# A nanobody against an Ottowia DUF2190 protein

The surface this nanobody covered was a patch of strands and loops rich in glycine and alanine, with a few charged and aromatic side chains among them. It belongs to a DUF2190 family protein from an unclassified Ottowia, and the sequence shown may be a single domain.

Target: MSALIPTVAHRGARNAATIELLDDGPGQAAIHLYESAGGALLAVRKLKKPCGILNAAGQIALQQADEDDLIAAGGDAAHGELVSASGVSVGEGSVTDGAGSGVFKLVSGTTLIAGGVLRLVEPALLG

Starting nanobody: QVQLVESGGGLVQAGGSLRLSCAASGFSISTYDMAWYRQAPGKEREWVAAISRDGSDTKYADSVKGRFTISRDNAKNTVYLQMNSLKPEDTAVYYCYVYAGYDYWGQGTQVTVSA

Here is the predicted structure of the unmutated complex.
């Protein structure tokens, strides 16, 4: 046993700080989607403000914005970046469909079509 | 305050070229992905090209591939769109775009391609 196992309260405290960081700014936090890290932007999935709510396990349940977002280009999303309400990068992770193990999971699969609808599988949990 | 200002539009004959510039202020483009969109009369705004923050990756709408080139000069805080082999269907107002907590759009620059 070499890893610290946080309590629910500790996980909640870390994740509350993440929500505050993401919501800090005049705009909305969002997830930017790419084919690969450092690639050209495919799409932006906007979040509400607050961008997430802590669940009973101390995880963030992300709150997706109601309006559809711009899908810039068709492509196969594989990488996502969390961007704060002021446009600051907060974190990144993999993208899969709902059957996969990605940090961000897309309802209609990872092949994005310009003008199409982009939604995360709910609940969209972080932490 | 974030501002994007497009320039370089104008009237050109089909087959001609134009180079659009997007000068950014209020932020450094070096940490942001940038894009060009266009809107023809009576149509919805459509994506044209995108460039990654370090310039290593570009993507283009099928209708402009091979004719348009997006580039950036982070030292000048400017994004470019080189448009070659222009066609009348390229006639539109061209907009520079960044997402930085908000959708930021420039005022647009008119491109008109005559037959």
């Amino acid at each position: 046993m070499s890893a610290l196992i946080p309590t629910v309260a500790h996980r909640g405290a870390r994740n509350a700080a993440t929500i505050e960081l993401l919501d800090d700014g005049p705009g909305q936090a969002a997830i930017h989607l790419y084919e690969s890290a450092g690639g050209a932007l495919l799409a932006v999935r906007k979040l509400k403000k607050p961008c997430g709510i802590l669940n009973a396990a101390g995880q963030i349940a992300l709150q997706q914005a109601d309006e559809d977002d711009l899908i810039a280009a068709g492509g196969d999303a594989a990488h996502g970046e969390l961007v704060s309400a002021s446009g600051v990068s907060v974190g990144e992770g993999s993208v899969t469909d709902g059957a996969g193990s990605g940090v961000f999971k897309l309802v209609s699969g990872t092949t994005l079509i310009a003008g199409g609808v982009l939604r995360l599988v709910e609940p969209a949990l972080l932490g | 305050q974030v501002q994007l200002v497009e320039s370089g539009g104008g009237l050109v004959q089909a087959g001609g070229s134009l180079r659009l510039s997007c000068a950014a202020s209020g932020f450094s483009i070096s940490t942001y992905d940038m894009a060009w969109y266009r809107q023809a009369p009576g149509k919805e705004r459509e994506w044209v090209a995108a460039i990654s923050r370090d310039g290593s990756d570009t993507k283009y709408a099928d209708s402009v591939k091979g004719r348009f080139t997006i580039s950036r000069d982070n030292a000048k805080n400017t994004v470019y769109l080189q448009m070659n082999s222009l066609k009348p269907e390229d006639t539109a107002v061209y907009y520079c775009y960044v997402y930085a907590g908000y959708d930021y759009w420039g005022q647009g620059t008119q491109v008109t391609v005559s037959a």

Residues are numbered sequentially along each chain, not by an antibody scheme, and every substitution is in the binder. All structures and effects on binding came from computational prediction, not measurement.

## Trial 1: K59A and G101L

K59 in CDR2 formed a salt bridge with target E35, while G101 in CDR3 shared a backbone hydrogen bond with target Q28. Replacing them with alanine and leucine was predicted to weaken binding greatly, leaving no reliable pose. Either the lost charge pair or new bulk at the glycine could have been responsible.

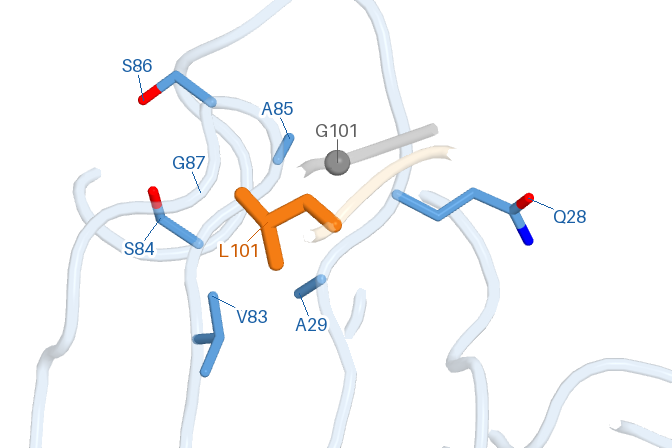
G101L laid onto the earlier pose near target Q28 and S84–G87, with the old side chain gray, the new one orange and target residues blue. Throughout, dashed lines are the polar contacts of just the one model drawn; the description keeps to bonds found in a majority of the models.

## Trial 2: Y102F

Y102 in CDR3 rested against target P26 and G27. Between the starting design and the phenylalanine variant, the better predicted binder was the variant, so Y102F was carried forward. The ring kept the same neighbors, and this largely nonpolar contact probably had no use for a hydroxyl.

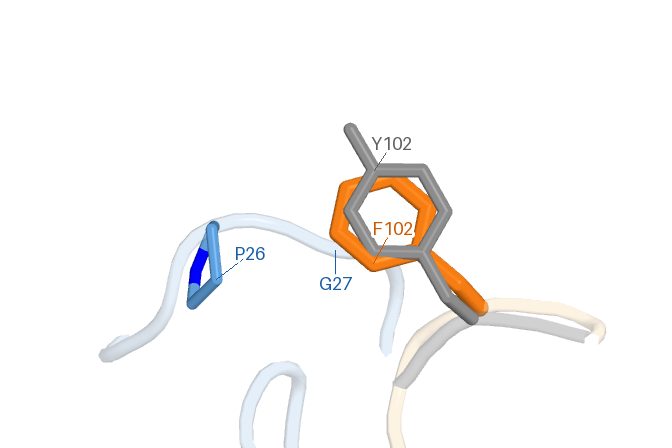
Y102F beside target P26 and G27.

## Trial 3: Y99I and F102L

Y99 in CDR3 lay across target A30, H32, V44 and K46 and hydrogen-bonded to the Q28 backbone; F102 covered target P26 and G27. Making both aliphatic was a large predicted loss, and no convincing complex emerged. Isoleucine could not reproduce the tyrosine's hydrogen bond, though this trial could not separate the two substitutions.

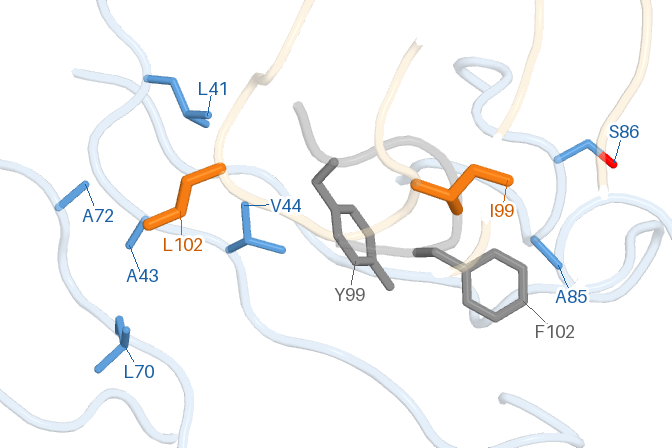
Y99I and F102L, with target L41, V44, L70 and A85 among the residues drawn.

## Trial 4: K59W and A100S

K59, which paired with target E35, became tryptophan, and A100 in CDR3, which grazed target A85–G87, became serine. The predicted outcome was a steep decline, with the binding mode left uncertain. Trading a salt bridge for a bulky ring was a plausible cause, but the serine may have contributed.

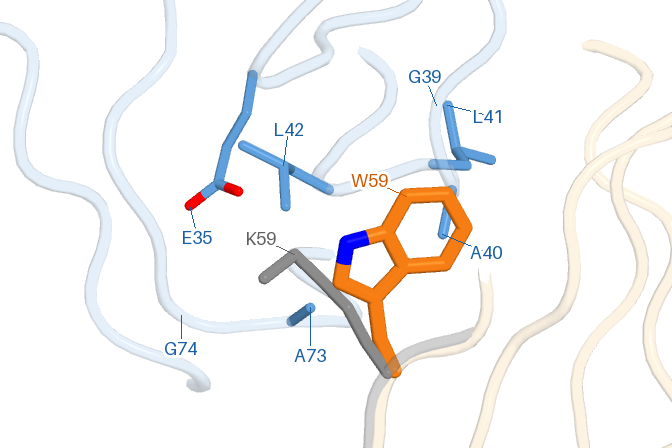
K59W laid onto the earlier pose near target E35, A40, L42 and A73.

## Trial 5: A50F and S52N

In CDR2, A50 lightly brushed target A40 and L41, and S52 sat against target G39. Enlarging both was predicted to weaken binding sharply, and the binder could not be placed reliably. There may have been too little room against this loop for one or both side chains.

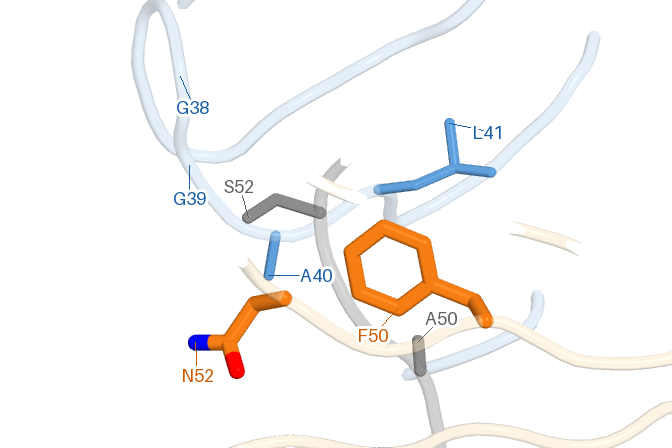
A50F and S52N beside target G38–L41.

## Trial 6: R53N

R53 in CDR2 hydrogen-bonded to target Y34 and formed a salt bridge with target E81. Compared with the asparagine variant, the best design so far was much the better predicted binder. The variant had no dependable pose, presumably because a short, neutral amide could replace neither arginine's reach nor its charge.

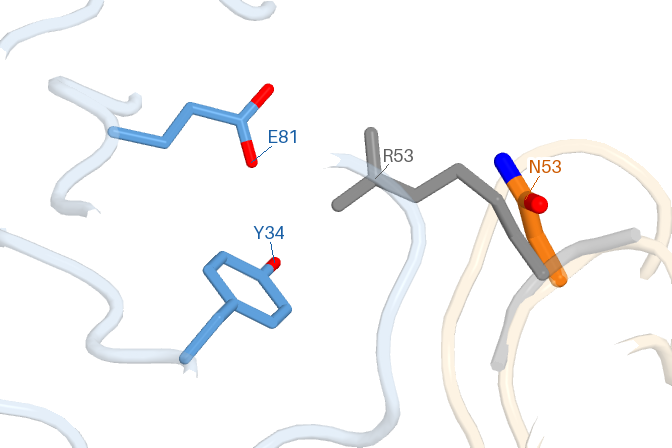
R53N with target Y34 and E81.

## Trial 7: T58A

T58 in CDR2 made only glancing contact with target A40. T58A was roughly neutral for predicted binding and was not kept. The alanine had no persistent target contact, suggesting that the threonine had contributed little.

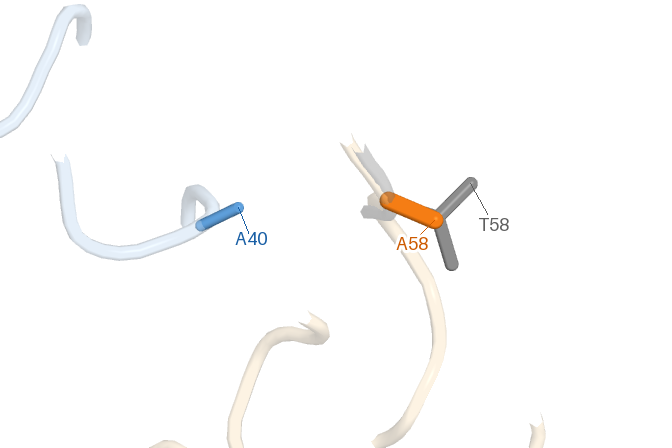
T58A near target A40.

## Trial 8: A50P and Y99N

A50, at the edge of target A40 and L41, became proline, while Y99, spanning target A30, H32, V44 and K46, became asparagine. The predicted result was an improvement, and both were carried forward.

P50 settled against target A40 and A73. N99 gave up the bond to target Q28 but hydrogen-bonded to H32 and still touched V44. Snugger nonpolar packing, the new polar contact or both could explain the gain.

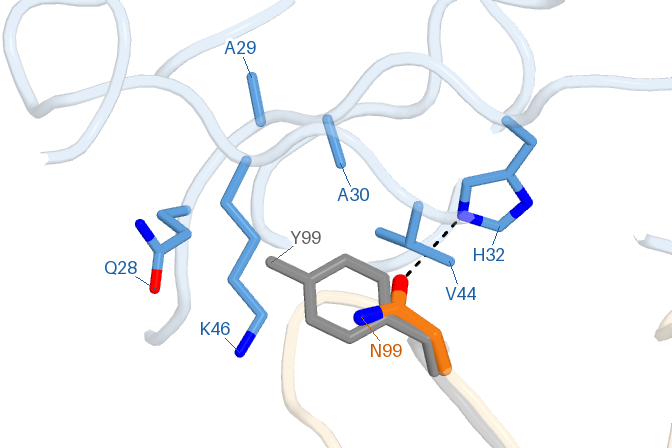
Y99N with target Q28, A30, H32, V44 and K46.

## Trial 9: D33S

D33 in CDR1 hydrogen-bonded to target Y34 and touched L41; in the starting design it had also lain near the target's acidic E81. Serine was predicted to strengthen binding and joined the best design so far. S33 stayed against target L41 and hydrogen-bonded to its backbone instead of to Y34. Shedding a negative charge near E81 may also have helped.

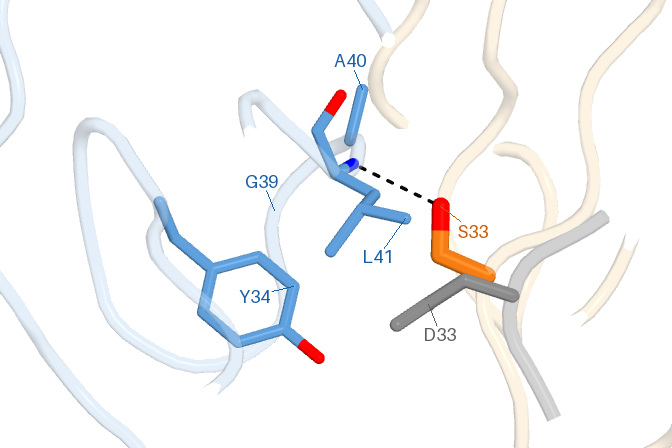
D33S with target Y34 and G39–L41.

## Trial 10: F102L

F102 still lay on target P26 and G27. Between the best design so far and the leucine variant, neither was clearly the better predicted binder, so phenylalanine stayed. Leucine covered the same residues, implying that aromaticity was dispensable. This also pointed to Y99I as the likelier problem in trial 3, although the background had since changed.

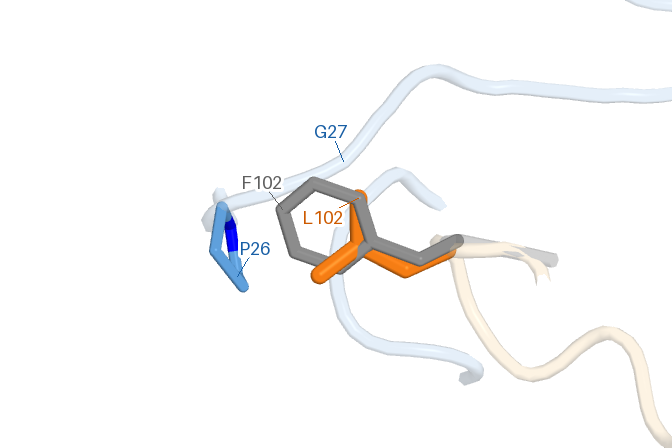
F102L beside target P26 and G27.

## Trial 11: F102V

The same phenylalanine, over target P26 and G27, was shortened to valine. F102V was about neutral in the prediction and was not adopted. Valine reached only P26, while binder A100 gained a backbone hydrogen bond with target G87, which may have offset the smaller contact.

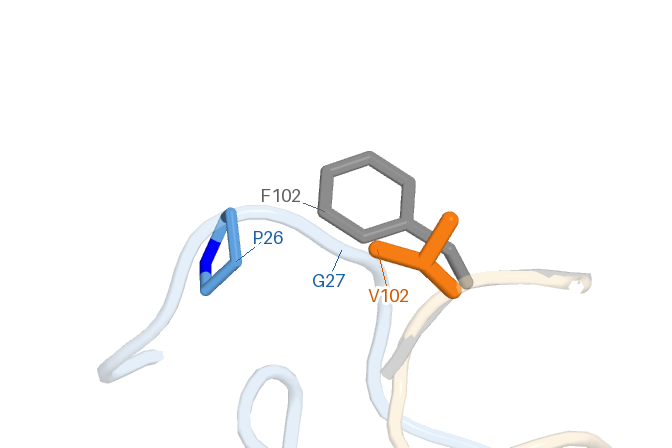
F102V beside target P26 and G27.

## Trial 12: T58R and Y97Q

T58, just touching target A40, became arginine, and Y97 in CDR3, which leaned on target L70, became glutamine. Predicted binding declined severely, with no trustworthy pose. Stripping an aromatic partner from L70 could have been costly, but the earlier tolerance of alanine at 58 did not clear the much larger arginine.

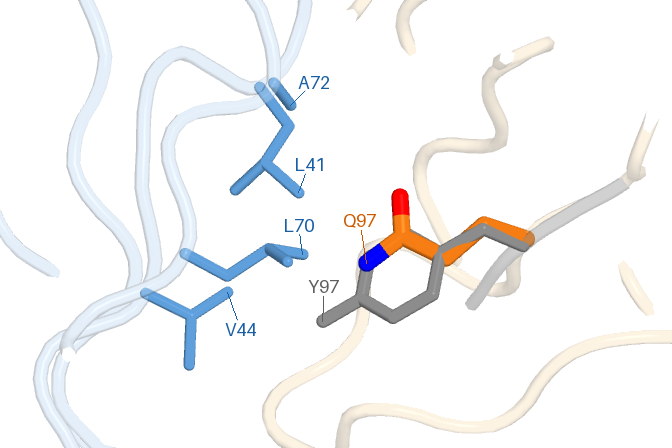
Y97Q laid onto the earlier pose near target L41, V44, L70 and A72.

## Trial 13: G101N

G101 met target Q28 through a backbone hydrogen bond. Asparagine alone was predicted to weaken binding greatly, and no settled complex was found. Since the bond itself needed no side chain, glycine probably supplied a tight fit or a backbone conformation that larger residues could not match.

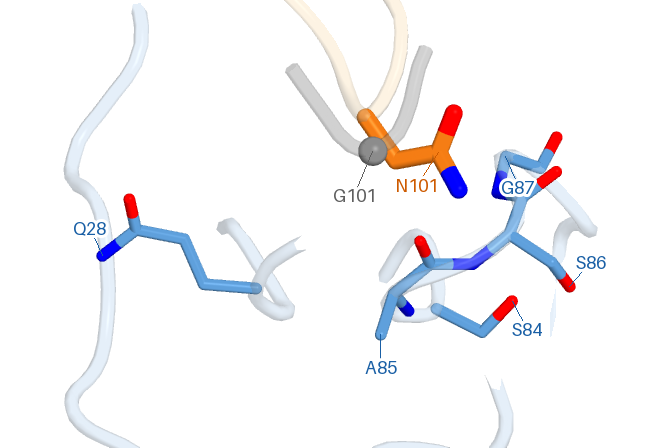
G101N laid onto the earlier pose near target Q28 and S84–G87.

## Trial 14: Y32T

Y32 in CDR1 lay against target G87 and hydrogen-bonded to its backbone. Neither the threonine variant nor the best design so far had a clear predicted advantage, and tyrosine was retained. T32 lost G87 and only skimmed target H32; the contacts did not explain why this cost so little.

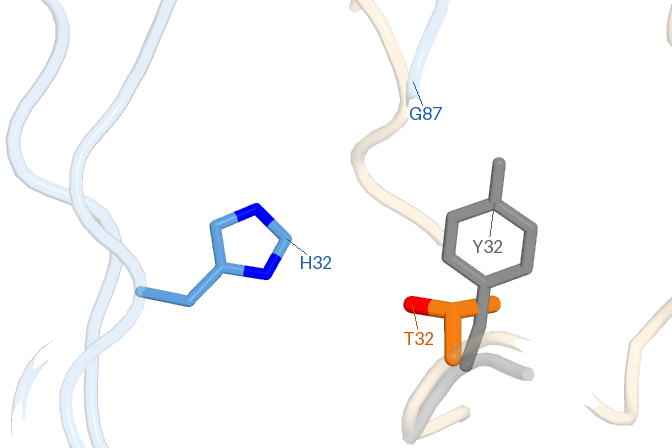
Binder Y32T with target H32 and G87.

## Trial 15: R53Y and N99R

R53 engaged target Y34 and E81, while N99 hydrogen-bonded to target H32 beside V44. Tyrosine and arginine in their places were a large predicted loss, without a credible pose. Removing R53 had been damaging on its own, so the arginine at 99 could not be judged, though it may have been repelled by target K46.

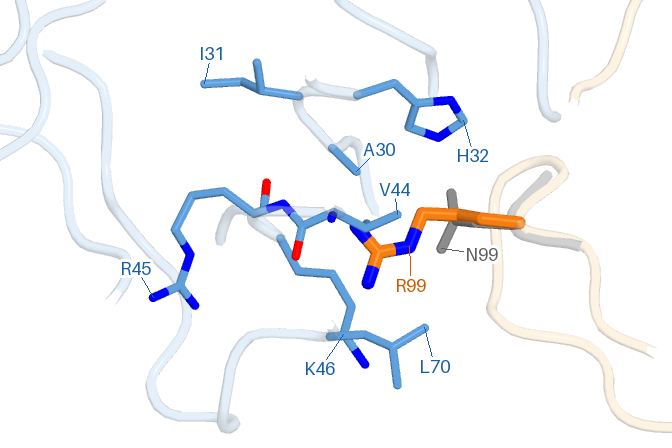
N99R laid onto the earlier pose near target H32, V44, R45 and K46.

## Trial 16: N99L

N99, which contacted target H32 and V44, was changed to the similarly sized leucine. The predicted outcome was a marked decline, and the docking became unreliable. Size was an unlikely explanation, since tyrosine had fitted here. Both tyrosine and asparagine had hydrogen-bonded to the target, which the side chains of leucine and isoleucine cannot do.

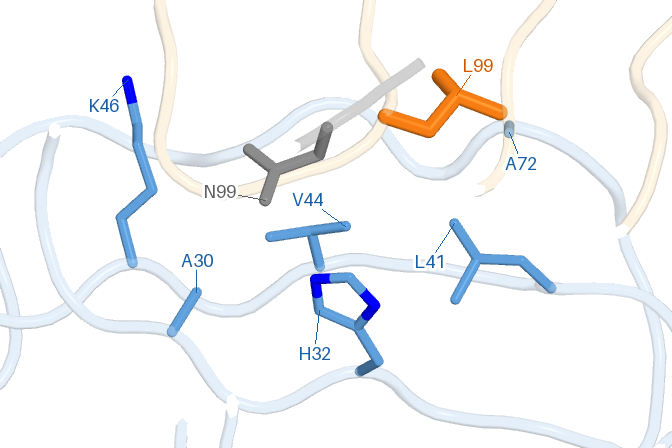
N99L with target A30, H32, V44 and K46.

## Trial 17: D57E and G101E

D57 in CDR2 touched target G39 and hydrogen-bonded to the A40 backbone, and G101 held its backbone bond to target Q28. Glutamate at both positions was predicted to weaken binding heavily, leaving the pose unresolved. Losing the glycine may have been enough, so the effect of lengthening D57 remained unknown.

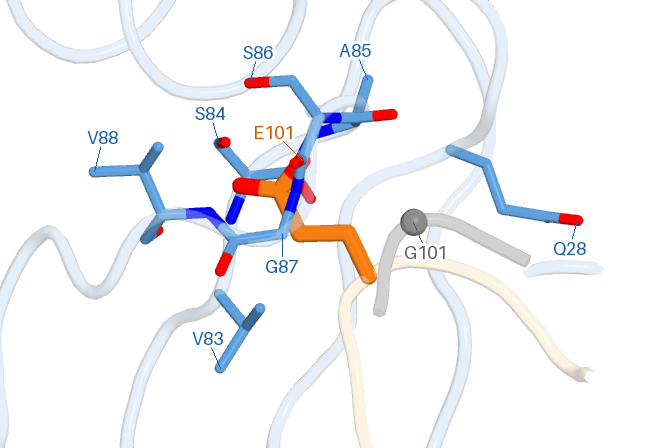
G101E laid onto the earlier pose near target Q28 and V83–V88.

## The resulting design

The best design overall carried D33S, A50P, Y99N and Y102F. It was predicted to bind far better than the starting nanobody, with a confidently modelled interface.

Final nanobody: QVQLVESGGGLVQAGGSLRLSCAASGFSISTYSMAWYRQAPGKEREWVAPISRDGSDTKYADSVKGRFTISRDNAKNTVYLQMNSLKPEDTAVYYCYVNAGFDYWGQGTQVTVSA

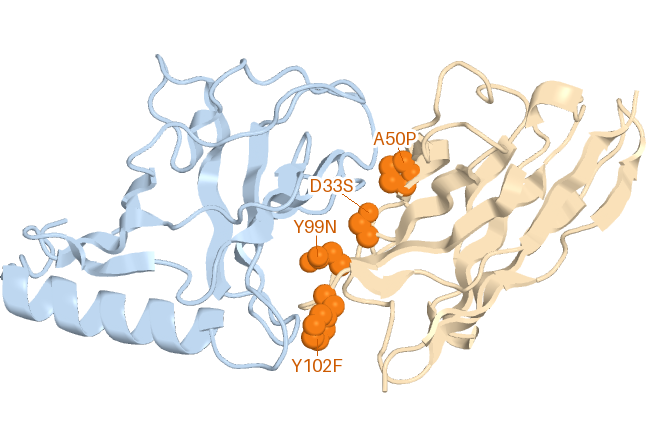
The whole final complex, with the target pale blue, the binder pale orange and side chains that differ from the start as orange spheres.

## What this target wants from a binder

The predictions favored arginine at binder position 53, reaching target Y34 and E81, and glycine at 101, against target Q28. Position 99 appeared to need a hydrogen-bonding side chain, and the asparagine facing target H32 came in together with proline at 50, a compact partner for the target's alanines. At 33, small neutral serine was preferred to aspartate. At 102, phenylalanine beat tyrosine over target P26, and leucine or valine did about as well.

The modelled interface also rested on binder Y37, W47, Y97 and W105 around target L70–G74, on S52 and D57 along target G39–A40, and on salt bridges from K59 to target E35 and D103 to target K46. These were changed only in pairs or not at all, so their individual worth was uncertain. Y32 and T58 each tolerated a smaller residue.

The predictions argued against removing the charge at 53, adding a side chain at 101 or putting an aliphatic residue at 99. More tentatively, they disfavored adding bulk at 50 and 52 together, or giving up K59 or Y97.